The target was the phage tail tape measure protein from Clostridioides difficile, possibly a single domain of it.

Target sequence: MIVSGGTFKTLNVPLSEANALLGILANRGLKGSEAGNSLNSIMINLTSGAGQAGVAMKELGLSAFDSNGKFKGMANVLMELKEKTKDMTEEQRTMYLSMIGGKTQISTLQALLSGVGEEIGRAS

Starting nanobody, numbered sequentially along the chain: QVQLQESGGGLVQAGGSLRLSCATSTHLSSIRRVAWFRQAPGKEREFVAVLYVPVGRTDYANSVKNRFTISRDNAKNTVYLQMNSLKPEDTAVYYCAALLLSEVPNPGDPFANWGQGTQVTVSS

Computed backbone of the complex, before any changes:
């Protein structure tokens, strides 16, 4: 696993889930430490409740945590985000994804969303 | 910059119903959120309901939950506030407010665009 500590470790993300998400990114040409760092950054954005990402999640009615405060899992959060944005215009969707991923992570976020429901199912 | 025109206000007896309309000068797909506010004589303006247009999510002030419903008609570029079980305490000028996808909200004005208001009077 080339993804270093941080949010993955704190939220106890299973290695199988991390590897599946990294596989989505690898299929789209994002590999190595760059892929791991990007994935970690997106997970921080989805879970922090702060900044533009927090505003976007609130407007979408999404949380990374269930009613008991337990982390839903990265794949589940990404699938919920995909579902919430599926019927939006491209302008609407790009606004929310740019709030969540920022300039540096929007491409990675789009790659993850394109793959989570089609290439790897939810871990449930 | 969008023009907002409220209509549908009037005098109604307690227990009655009224539907307010907010016609917008632009397609609703260009709007990030639309909200209703109200201001009773001698009181500060208060939040009533919001529609987050891209996702279709709604939220309400506790005082109007289960009595008021915000909705939209995309073909007419119009947002509605259906008000049921009206009480004298609902008497106020009702304002429509909107933020476009292209706009950045200011700290002192979370909605960049405001209508002129429509009077609702609920008699006992």

All structures here were predicted, and every judgement of binding was computed from them rather than measured.

## Trial 1: positions 32, 52 and 57

With R32K, Y52V and R57I, the binder was predicted to hold the target far less firmly. All of the original side chains had met target E59. Binder R32, in CDR1, formed a salt bridge with it and lay against target M95 and M99. In CDR2, Y52 rested on E59, while R57 hydrogen-bonded to the target backbone at K58 and E59 and touched G61. The variant could not be placed reliably, and no single substitution could be blamed.

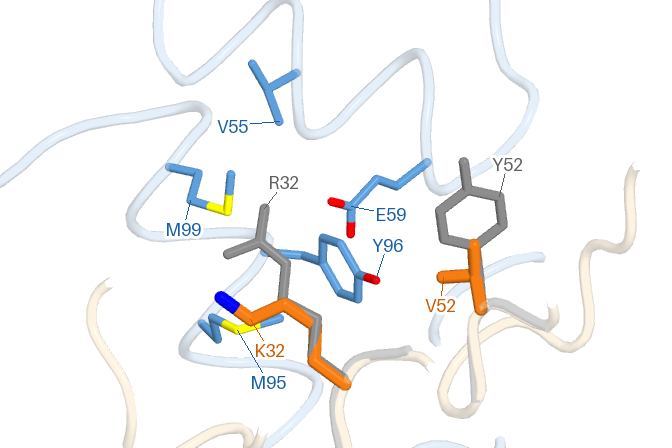
R32K and Y52V overlaid on the earlier pose near target E59, M95 and M99, with old side chains gray, new ones orange and target residues blue. Throughout, dashed lines are the polar contacts of just the one model drawn; the discussion ignores those that don't recur across predictions.

## Trial 2: position 57

R57L likely made the nanobody a looser binder than the running best, still the starting design. Leucine only grazed target K58, E59 and G61. Its side chain cannot donate hydrogen bonds to backbone carbonyls as arginine's can, which probably contributed to the loss.

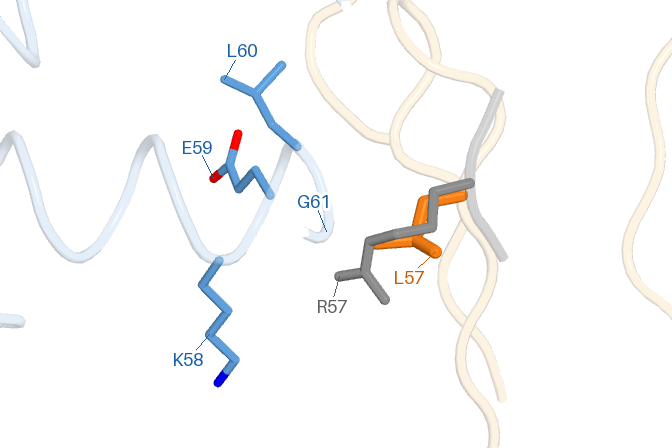
R57L beside target K58, E59, L60 and G61.

## Trial 3: positions 54, 104 and 111

The variant carrying P54V, V104M and F111Y was, as modelled, a weaker binder. In CDR2, valine kept proline's contacts with target M88, Q92 and Y96. In CDR3, M104 newly reached target M99, while position 111 still had no lasting contact. These contacts did not explain the decline.

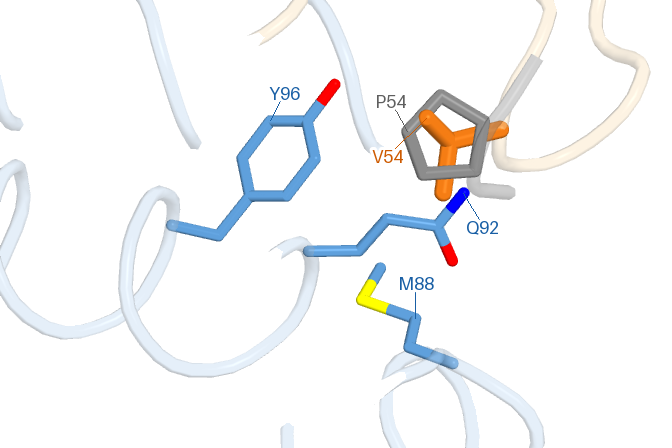
P54V beside target M88, Q92 and Y96.

## Trial 4: position 52

Y52N, placed in the running best, shifted predicted binding unfavorably. Asparagine gained a hydrogen bond to target Y96 but gave up the tyrosine's packing on E59, and binder R57 lost touch with target G61. The broad ring may have been worth more than the new bond, perhaps partly by supporting R57.

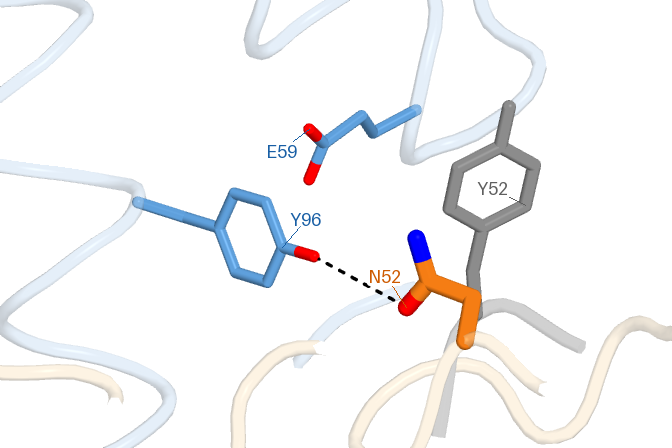
Y52N with target E59 and Y96.

## Trial 5: position 57

When R57T was introduced, the computed verdict was a large impairment. Threonine hydrogen-bonded to the backbone of target E59 but lost K58 and G61, suggesting that a short polar side chain could not replace arginine's reach. The contacts did not explain why it cost more than leucine.

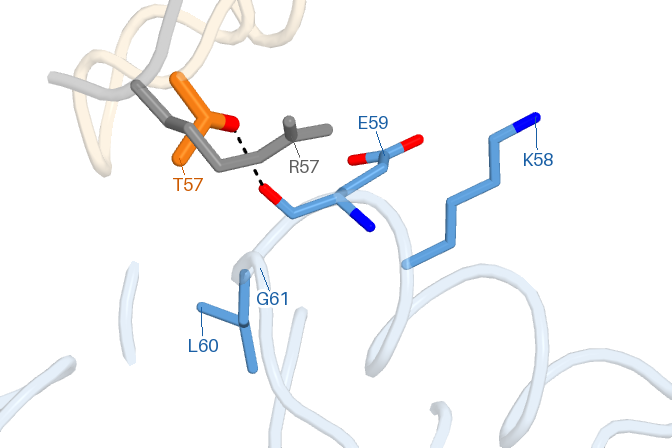
R57T beside target K58, E59, L60 and G61.

## Trial 6: positions 52, 54 and 57

Under Y52N, P54H and R57Y, predicted affinity fell sharply. No dependable binding arrangement emerged. The substitutions replaced the CDR2 side chains that had met both the target's K58–G61 stretch and its M88, Q92 and Y96 patch. Y52N had been unfavorable alone, but the others' shares were unknown.

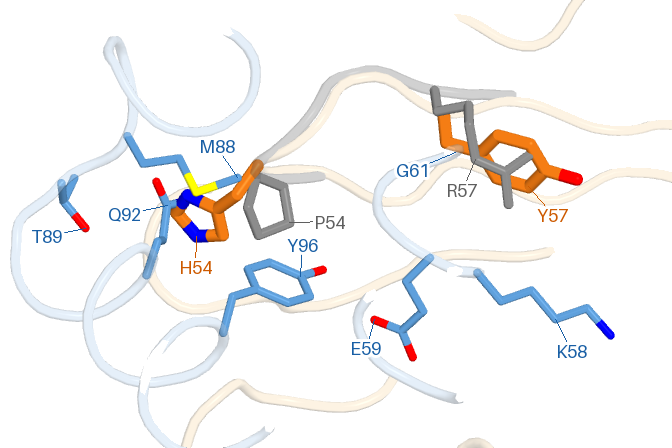
R57Y and P54H overlaid on the earlier pose near target K58, E59, M88, Q92 and Y96.

## Trial 7: position 32

With R32L, the binder was expected to grip the target much less firmly. This substitution alone left the model without a trustworthy pose. Leucine might suit target M95 and M99, but it is shorter than arginine and cannot form a salt bridge with E59. Arginine's combination of a long aliphatic stem and a charged tip probably served both surfaces.

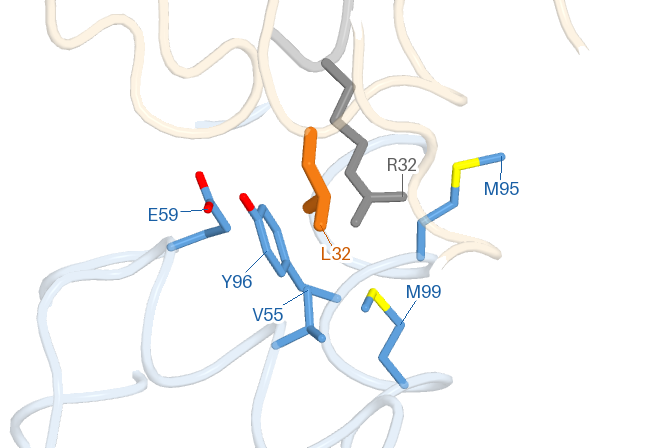
R32L with target E59, M95 and M99.

## Trial 8: position 102

S102W likely produced a tighter binder than the running best. The CDR3 serine had made no stable contact. Tryptophan hydrogen-bonded to target E91 and lay against E91, T94 and M95, beside the surface already covered by binder L101. Its indole offers both a wide nonpolar face and an NH donor, which plausibly suited this helix of mixed character. S102W was carried forward.

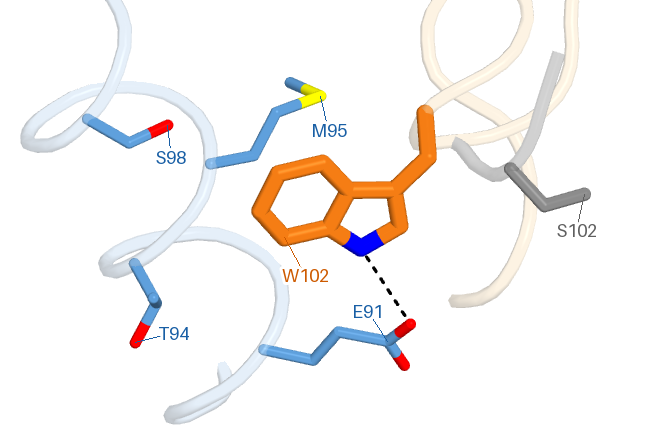
S102W beside target E91, T94, M95 and S98.

## Trial 9: positions 106 and 112

Modelled with N106D and A112D, the binder seemed essentially unchanged in strength. Neither CDR3 position touched the target consistently before or after, so the added negative charges apparently found no partner. The pair was not kept.

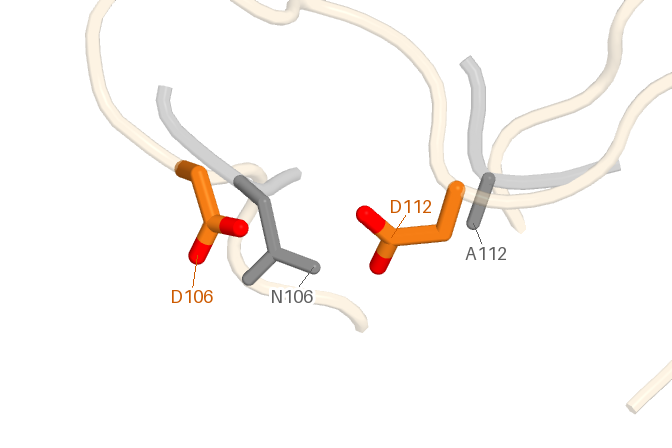
N106D and A112D, with no target residue near enough to draw.

## Trial 10: positions 33, 105 and 109

R33K, P105L and D109E together shifted predicted binding favorably. The contacts offered no explanation: binder R33, in CDR1, had formed a salt bridge with target E59, which lysine now only brushed, and CDR3 positions 105 and 109 still lacked regular contacts. Replacing proline could have altered the loop's shape, but no substitution was tested alone. All three entered the running best.

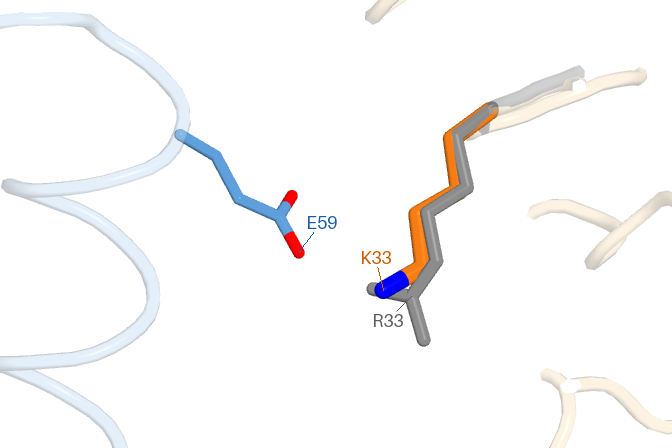
R33K near target E59.

## Trial 11: positions 29, 32 and 55

Introducing S29A, R32G and V55I brought a severe impairment in predicted binding. Binder S29 had hydrogen-bonded through backbone to target Q92, and V55 had rested on target L60. The variant had no reliable placement. Losing R32's side chain was a plausible cause, given R32L, so little could be concluded about the other two substitutions.

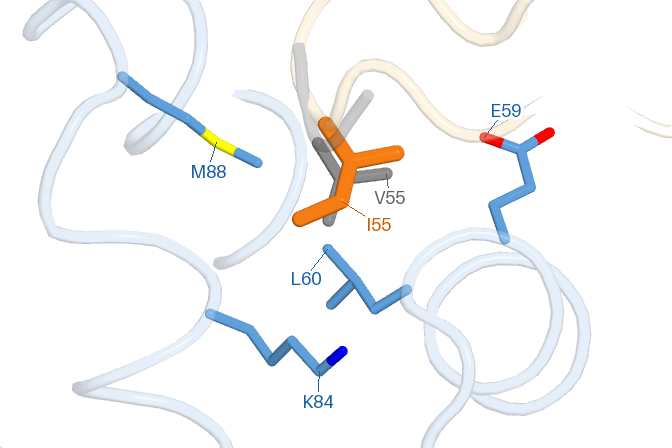
V55I near target E59, L60, K84 and M88.

## Trial 12: positions 32, 52 and 57

Under R32S, Y52F and R57Y, computed affinity dropped steeply. Again the complex could not be modelled with confidence. Phenylalanine preserved a ring at position 52, but both arginines that had bonded to target E59 were gone. Their loss was the likelier cause, although Y52F was never isolated.

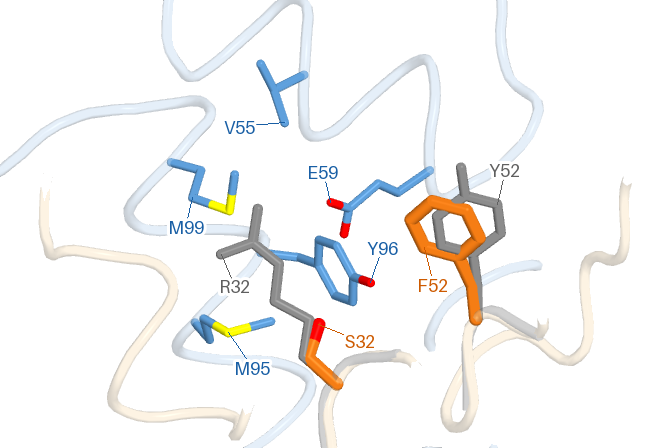
R32S and Y52F overlaid on the earlier pose near target E59, M95 and M99.

## Trial 13: position 112

With A112D, the binder was predicted to hold the target about as firmly as before. Position 112 stayed out of steady contact, as in trial 9. Binder R32 added packing against target E59, without evident benefit, and the substitution was not retained.

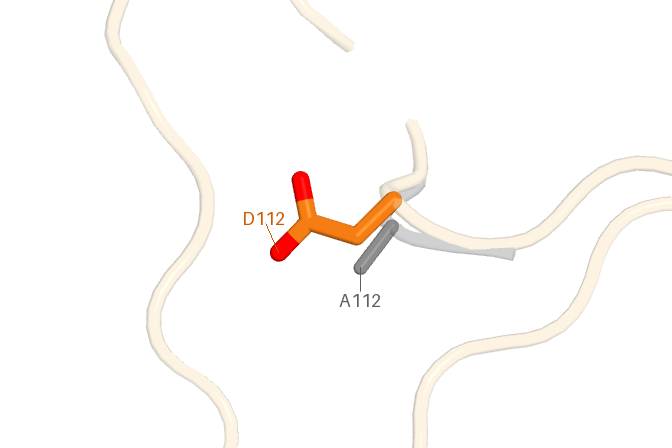
A112D, with no target residue within drawing range.

## Trial 14: positions 104 and 106

V104G with N106D likely gave a tighter binder than the running best. G104, like the valine before it, had no persistent contact, but D106 now hydrogen-bonded to target Q52. Binder L105 settled against target Q52 and M95, and K33 formed a salt bridge with target E59, while R32 lost target M99.

N106D had made no such bond in trial 9. Glycine's flexibility, perhaps with the leucine now at 105, may have let CDR3 approach the target differently. The credit could not be divided, and both substitutions were carried forward.

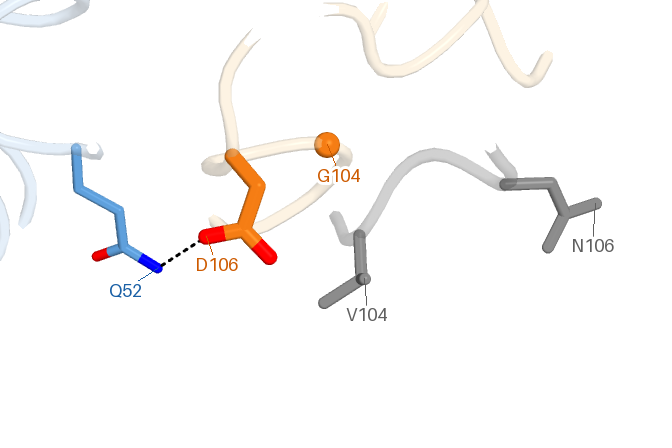
N106D and V104G near target Q52, with the previous binder overlaid on the new pose.

## Trial 15: position 106

The D106H variant appeared in the model to be a weaker binder. Histidine lost the hydrogen bond to target Q52. Binder L105 also left Q52 and M95, K33 lost its salt bridge, and R32 returned to M99. This near reversal of trial 14 suggested that aspartate, a compact hydrogen-bond acceptor, helped hold the loop in place. D106 stayed.

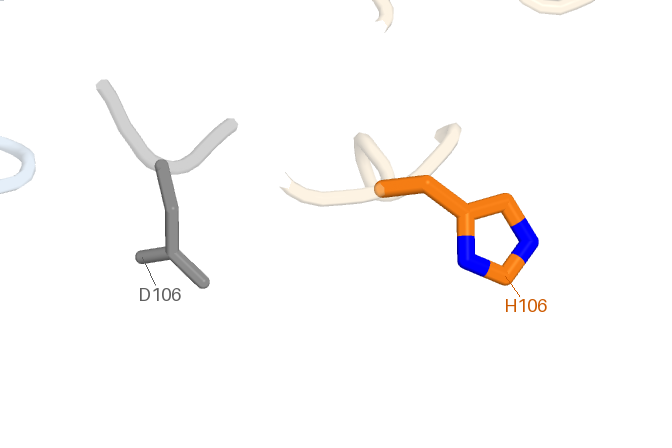
D106H, with the previous binder overlaid on the new pose and no target residue close enough to show.

## What the target wanted

The best design came from trial 14 and carried R33K, S102W, V104G, P105L, N106D and D109E. It had a confidently modelled interface and was predicted to bind far better than the starting nanobody.

Final sequence: QVQLQESGGGLVQAGGSLRLSCATSTHLSSIRKVAWFRQAPGKEREFVAVLYVPVGRTDYANSVKNRFTISRDNAKNTVYLQMNSLKPEDTAVYYCAALLLWEGLDPGEPFANWGQGTQVTVSS

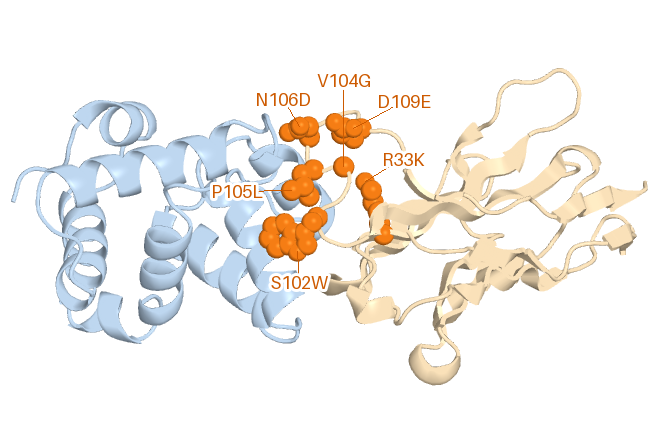
The whole final complex, with the target pale blue, the binder pale orange and side chains differing from the start as orange spheres.

The predictions favored surrounding target E59 with long, positively charged side chains and an aromatic ring: binder R32 and K33 for salt bridges, R57 for the target backbone, and Y52 for packing. Binder S29, P54 and V55 extended the interface to target Q92, M88, Y96 and L60, though their individual importance was untested.

In CDR3, the predictions favored a large aromatic donor at 102, where tryptophan covered target E91, T94, M95 and S98 alongside binder L101. They also favored aspartate at 106, facing target Q52, in a loop containing G104 and L105. In that arrangement L105 lay on target Q52, M95 and M99, and binder P107 on target G51 and V55.

Above all, the models argued against replacing R32 or R57, since every variant that did so fared worse. Asparagine at 52 and histidine at 106 were also disfavored, and a negative charge at 112, away from the interface, brought no predicted gain.